User: The target is a MarR family transcriptional regulator from Gammaproteobacteria.

Target sequence: MTSPILSSELRRFIYTIDSIPELEAMLLLHQVLTQVWDENSIAKRLYVSNQDAAVMLQKIAAAGICRVVQEPSQGFIYHPASDELGELIDQLAIYYPRNLIEVTNMIHSKASSSSRVQQFADAFKFFKDK

Starting binder sequence: SLREEIRQLRELMEENLAEMRELRAAYDEVVREIEASGDENREEKLRRARRAFRELYSEQTDDYNVLSRLRRDRLEELRNQ

The predicted pose of the binder on its target:
Amino acid sequence: MTSPILSSELRRFIYTIDSIPELEAMLLLHQVLTQVWDENSIAKRLYVSNQDAAVMLQKIAAAGICRVVQEPSQGFIYHPASDELGELIDQLAIYYPRNLIEVTNMIHSKASSSSRVQQFADAFKFFKDK
Amino acid sequence: SLREEIRQLRELMEENLAEMRELRAAYDEVVREIEASGDENREEKLRRARRAFRELYSEQTDDYNVLSRLRRDRLEELRNQ
């Protein structure tokens, strides 16, 4: 019945997550340990593009949270690289639904929606300077 | 409270929409500049601009859609209280 406290370790883990869809994707993987996900099933569940879902799954795999499998179908299955990482994701799965706004603000502020506009603008400033 | 969460999610969605509009405006300005330049490499520059825009706009759209779903879930929870 108790909510976990936002430890320094969980806080640091949340700061490694690049987007709210990425957080949602890792928690979908976590929900059912034997369920295989691919970009199509993630995209349908989260209402994101297949291309972005594929990128998210690759990032989550590179972070050691899931692994690629070929059986029973090709895709990704929840597989934390260490017990410590698994415990962090267990804690996040409990903490996030009970602290939705805090967690979404942490990710949104870090990812910074202004960062994308600025990234685009910066990428093309060099046209004028060549 | 649920009402406060719903309000804060709406604020995040509005911030997201504002950024989507800003990104579109930045893209349109860059396209106008490339087309006006007469640069022999303008087609390559246009392709690069379009790709960068599509990638960033898609990411912003994904954020908006997930925020919208989170808000809808909270509205449904409030109606069931």

Model: All structures and outcomes here come from computer prediction, so real binding may differ.

User: The binder's N65, in helix 2, hydrogen-bonds to the backbone of target Y47. Could N65→F give a tighter hold?

Model: No, the predicted hold is looser. F65 finds no lasting partner, and binder I34 loses target F127. A phenyl ring cannot replace the amide's hydrogen bond, which probably explains the loss.

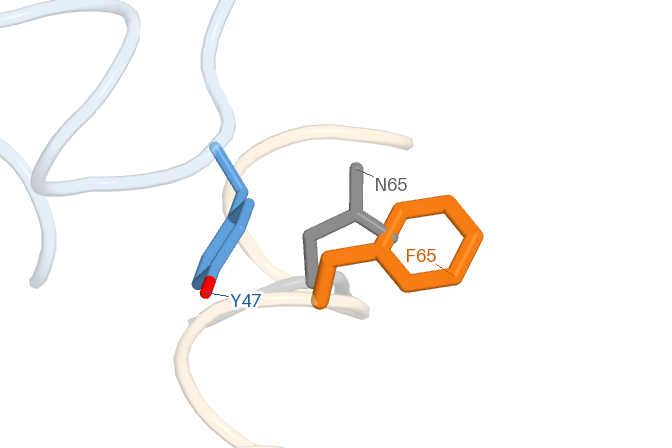
N65→F beside target Y47, with the old side chain gray, the new one orange and target residues blue. Only one of the repeated predictions is pictured each time, with dashes for its possible hydrogen bonds; a bond that most other predictions lack is treated as absent in the text.

User: Binder V30, in helix 1, rests against target F120, F124 and F127. Give me a call on V30→I: keep, cut, or indifferent?

Model: Indifferent; predicted binding is flat. I30 retains F120 and F124 but not F127, and binder A26 loses F120. The extra carbon seems to fit without helping.

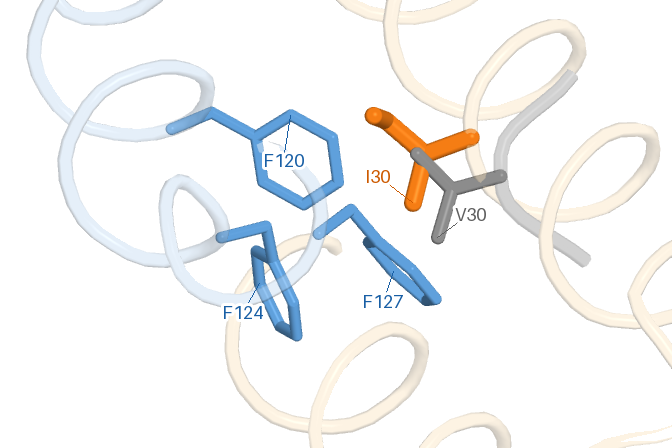
V30→I with target F120, F124 and F127.

User: What would you expect from L9→P, where the helix 1 leucine meets target I101?

Model: Expect weaker binding, likely. P9 meets target L100 instead, binder E5 loses I101, and binder L12 shifts from H108 to L100 and I101. Proline lacks the backbone NH a helix needs, so it may distort this stretch.

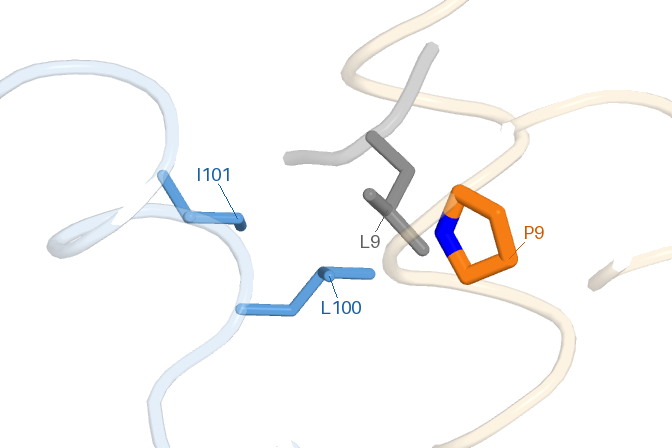
L9→P with target L100 and I101.

User: In helix 2, L56 lies against target R116, Q119 and F120, and L67 against I20. D62 touches target V48 and the like-charged D52, and hydrogen-bonds to the S49 backbone. Could L56→Q + D62→R + L67→V tighten the hold?

Model: No, the predicted hold is far looser, and the model cannot place the binder reliably. Losing two leucines and the aspartate's hydrogen bond could all matter, but this step cannot separate them.

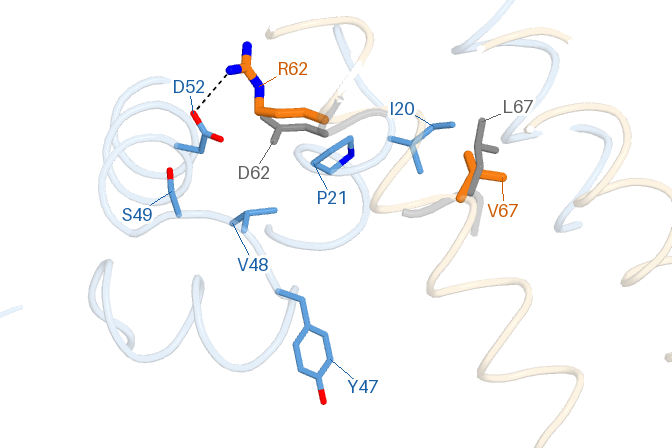
D62→R and L67→V with target I20, V48, S49 and D52.

User: I34, in helix 1, touches target F127. Keep, cut, or indifferent on I34→M?

Model: Indifferent; computed binding hardly moves. M34 has no regular partner on the target, suggesting that this contact contributes little.

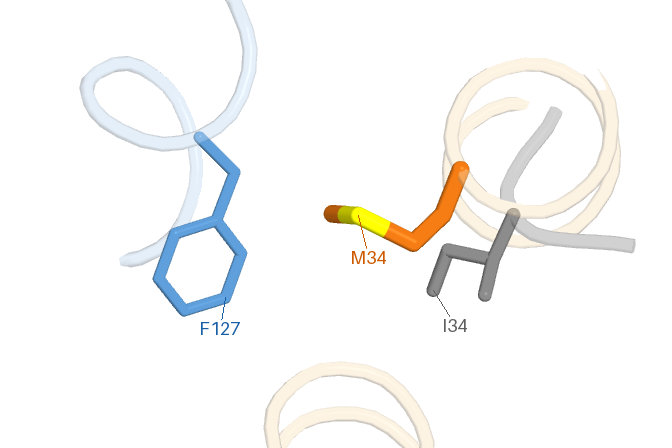
I34→M near target F127.

User: Q60, in helix 2, leans on target R116 and hydrogen-bonds to it. What would you expect from Q60→N?

Model: Expect roughly unchanged binding. The shorter N60 still touches R116 but loses the hydrogen bond, which therefore looks dispensable.

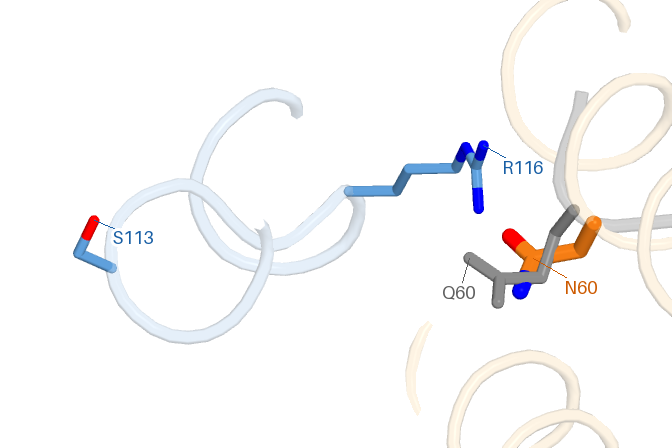
Q60→N with target S113 and R116.

User: E5 touches target I101, A49 faces F124, and L56 meets R116, Q119 and F120. Could E5→L + A49→E + L56→F strengthen the grip?

Model: No, the predicted grip is much weaker, with no trustworthy arrangement of the complex. A charge against F124 or a bulky ring at binder position 56 might disrupt the fit, though neither is tested alone.

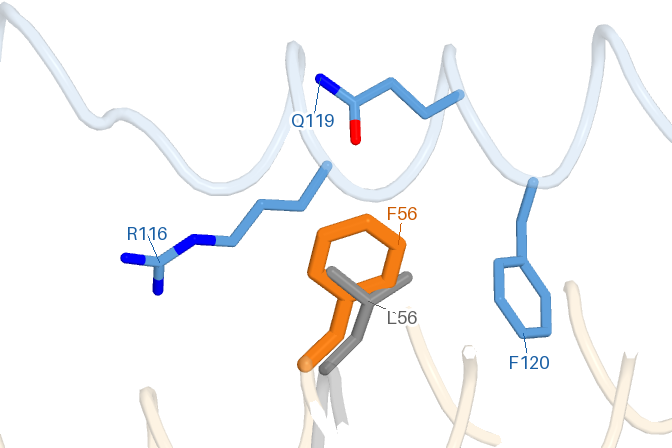
L56→F with target R116, Q119 and F120.

User: L12, in helix 1, touches target H108, and Q60 hydrogen-bonds to R116. What is your call on L12→F + Q60→E?

Model: Keep; predicted binding improves, making this the current lead. F12 spreads across target I101, T104, N105 and H108, while E60 forms a salt bridge with R116. The ring covers more of the target's helix and the acid complements arginine, so either or both could be responsible.

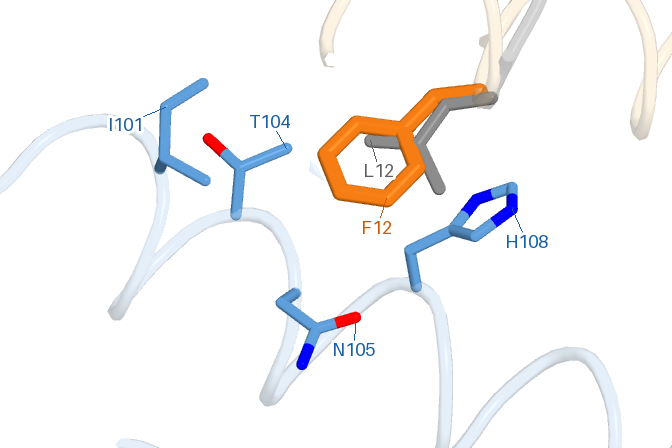
L12→F with target I101, T104, N105 and H108.

User: F12 now covers that patch, E59 forms a salt bridge with target R116, and R74 touches L100. What would you expect from F12→H + E59→N + R74→G?

Model: Expect much weaker binding; the model settles on no convincing complex. The ring becomes smaller and more polar, an acid disappears, and glycine removes a side chain while loosening helix 2. Their shares of the loss are unknown.

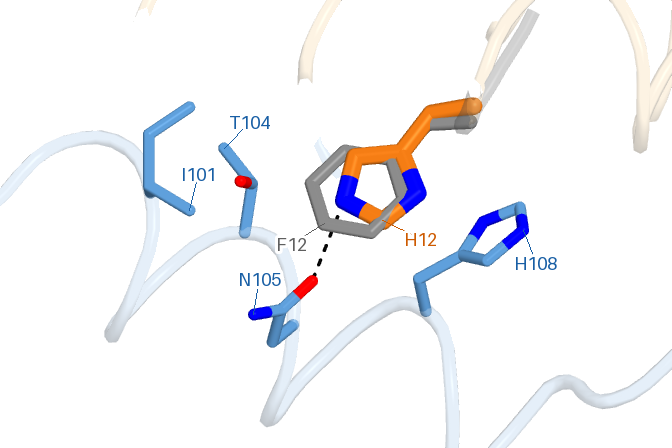
F12→H with target I101, T104, N105 and H108.

User: E15 hydrogen-bonds to target H108, L23 sits against V117 and F120, and E60 pairs with R116. Could E15→I + L23→G + E60→R give a tighter hold?

Model: No, a far looser one is predicted. I15 has no lasting contact, G23 only grazes its partners, and R60 puts positive charge beside R116. Binder V30 and L56 also lose F120. Lost hydrophobic cover and charge repulsion plausibly add up.

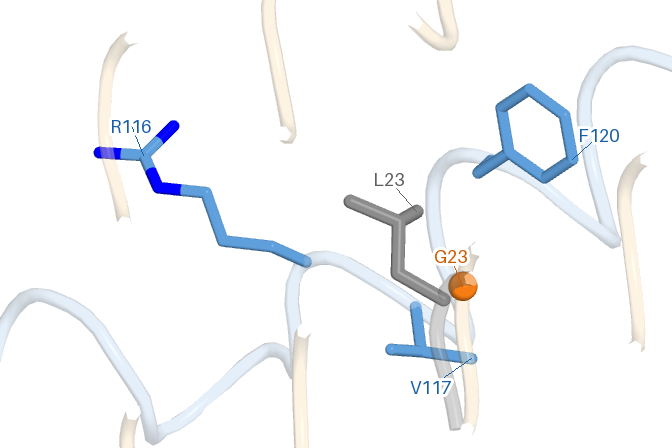
L23→G with target R116, V117 and F120.

User: K45, in helix 2, just brushes target F127 in the current lead. Your call on K45→R?

Model: Indifferent; modelled binding is flat. R45 brushes target F124 instead, and binder E15 lies less closely against H108. Swapping long cations at the edge apparently matters little.

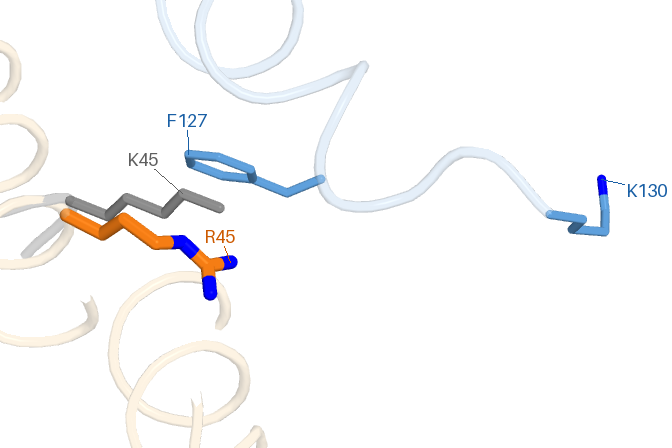
K45→R with target F127 and K130.

User: E5 touches target I101, E59 pairs with R116, and D62 meets V48, D52 and the S49 backbone. What would you expect from E5→Q + E59→Q + D62→E?

Model: Expect far weaker binding. Q5 only skims target L100 and I101, and Q59 trades the salt bridge for a hydrogen bond. E62 loses V48 and S49 yet stays beside the negative D52. The longer acid may fit that loop poorly, but it is not isolated here.

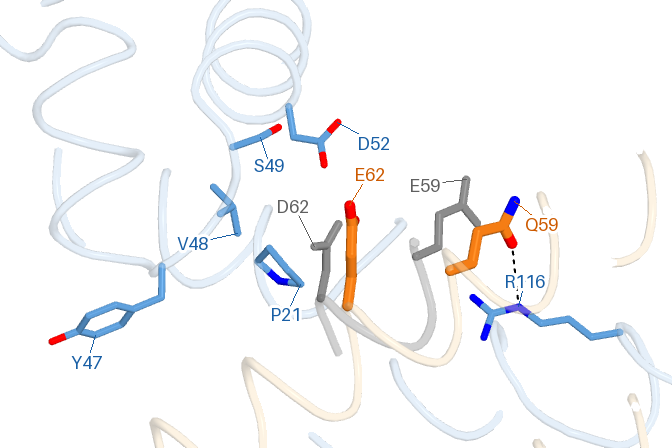
D62→E and E59→Q with target V48, S49, D52 and R116.

User: In helix 1, E19 grazes target S115 and V117, and E22 grazes V117. In helix 2, D63 forms a salt bridge with R116. Could E19→Q + E22→Q + D63→V improve the hold?

Model: Yes, the predicted hold is tighter, and this becomes the current lead. Both glutamines make only light contact, with Q19 also reaching R116. V63 rests on target P21, while binder V66 loses I20. With E59 and E60 already beside R116, a hydrophobic contact may be worth more than another acid, though the three changes share the credit.

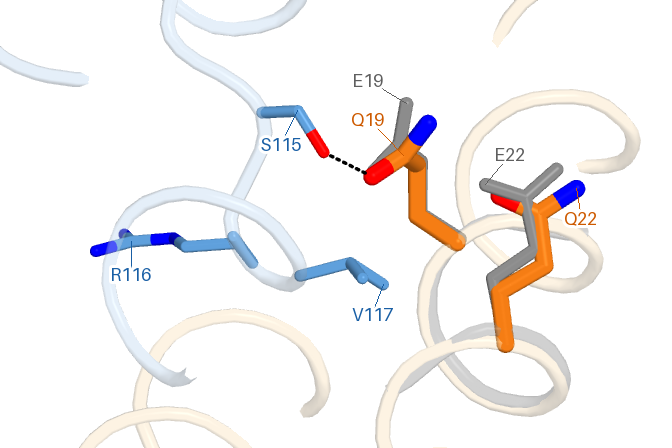
E19→Q and E22→Q with target S115, R116 and V117.

User: E15 hydrogen-bonds to target H108, while R74 touches L100 and hydrogen-bonds to the P97 backbone. Keep, cut, or indifferent on E15→H + R74→I?

Model: Cut; predicted binding worsens sharply. H15 only brushes target S112, and I74 keeps L100 but cannot donate a side-chain hydrogen bond. Losing either bond, or both, is a likely cause.

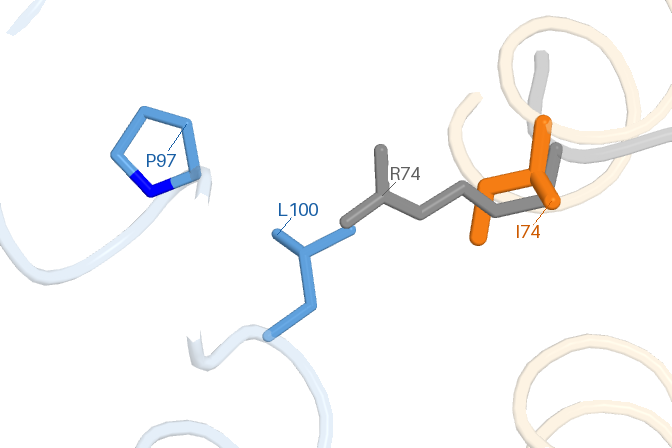
R74→I with target P97 and L100.

User: L23 now lies against target R116 and F120, A52 touches F120, and E55 has no regular partner. What would you expect from L23→D + A52→S + E55→I?

Model: Expect weaker binding, likely. Neither D23 nor I55 holds a contact, S52 only skims F120, and binder E15 loses its bond to H108. Polar groups probably suit the F120 ring poorly, although no single change can be blamed.

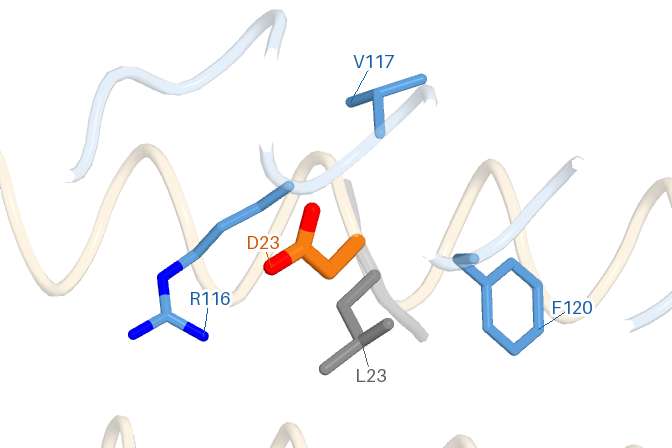
L23→D with target R116, V117 and F120.

User: K45 lightly touches target F124 at this point. Could K45→Y give a tighter hold?

Model: No, the predicted hold stays similar, so lysine remains. Y45 settles against target F126 and F127, but these added contacts bring no clear gain. As with arginine, the position seems tolerant.

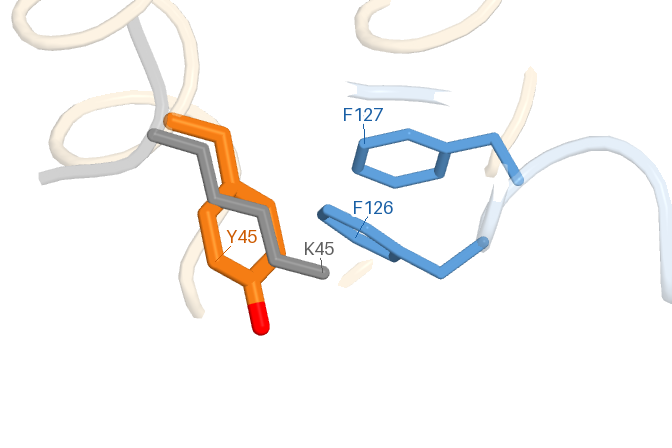
K45→Y with target F126 and F127.

User: R69, in helix 2, forms a salt bridge with target E24, touches Y47 and sits near target R45. Give me a call on R69→M.

Model: Keep; predicted binding improves, and this is now the current lead. M69 nestles against target L46 and Y47, and binder V66 also gains L46. Better hydrophobic contact and relief from target R45's like charge probably outweigh the lost salt bridge.

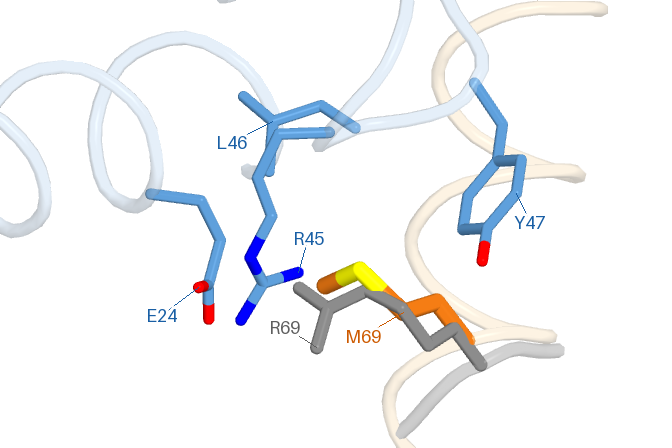
R69→M with target E24, R45, L46 and Y47.

User: E59 still forms its salt bridge with target R116. What would you expect from E59→Q alone?

Model: Expect roughly unchanged binding. Q59 only grazes target D52 and R116, so the bridge seems optional, perhaps because E60 supplies another. This points toward E5→Q or D62→E in the earlier combined step, though the lead has changed since.

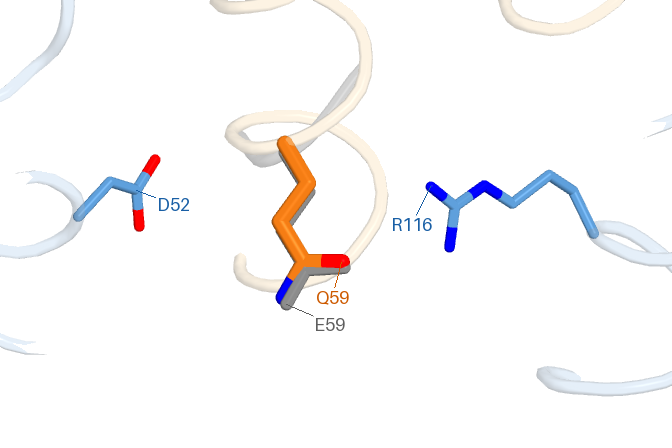
E59→Q with target D52 and R116.

User: From that same glutamate paired with R116, could E59→Y tighten the hold?

Model: No, the predicted hold is looser. Y59 touches target S19 and hydrogen-bonds to R116 and the D18 backbone, but binder Q19 and L23 lose their R116 contacts. Since glutamine is tolerated, the ring's bulk is a likelier cause than the missing charge.

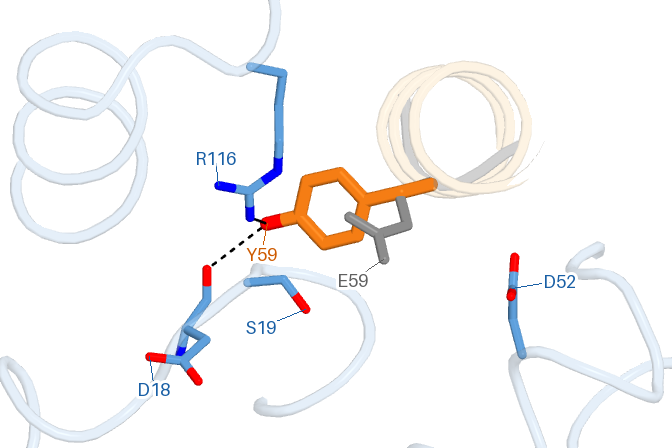
E59→Y with target D18, S19, D52 and R116.

User: Which design comes out best, and what does this target want?

Model: The best carries L12→F + E19→Q + E22→Q + Q60→E + D63→V + R69→M. Its interface is confidently modelled, and its predicted binding is far better than the starting design's.

Final binder sequence: SLREEIRQLREFMEENLAQMRQLRAAYDEVVREIEASGDENREEKLRRARRAFRELYSEETDVYNVLSMLRRDRLEELRNQ

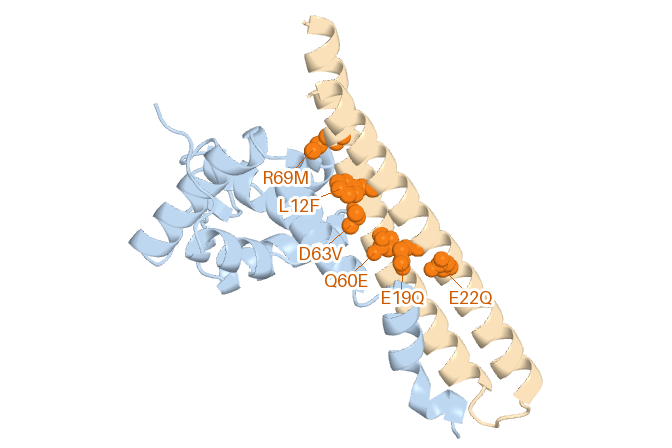
The final complex, with the target pale blue, the binder pale orange and side chains that differ from the start as orange spheres.

The predictions favor hydrophobic cover in three areas. Binder L9 and the aromatic F12 lie along the target helix from I101 to H108. Binder L23, Y27, V30, A49, A52 and L56 surround target F120 and F124. Binder V63, V66 and M69 cover target P21, L46 and Y47, with methionine the only gain traced to a single change.

They also favor keeping hydrogen-bonding side chains at the binder's E15 for target H108, D62 and N65 for the loop from Y47 to S49, and R74 for the P97 backbone. An acid at binder position 60 suits target R116. Apart from N65, these preferences rest on combined changes. Binder positions 30, 34 and 45 accept the swaps tried, without benefit.

The predictions argue against proline at binder position 9 and aromatic rings at 59 or 65. Less certainly, they discourage glycine or aspartate at 23, replacing L56 or D62, and placing positive charge beside the target's arginines.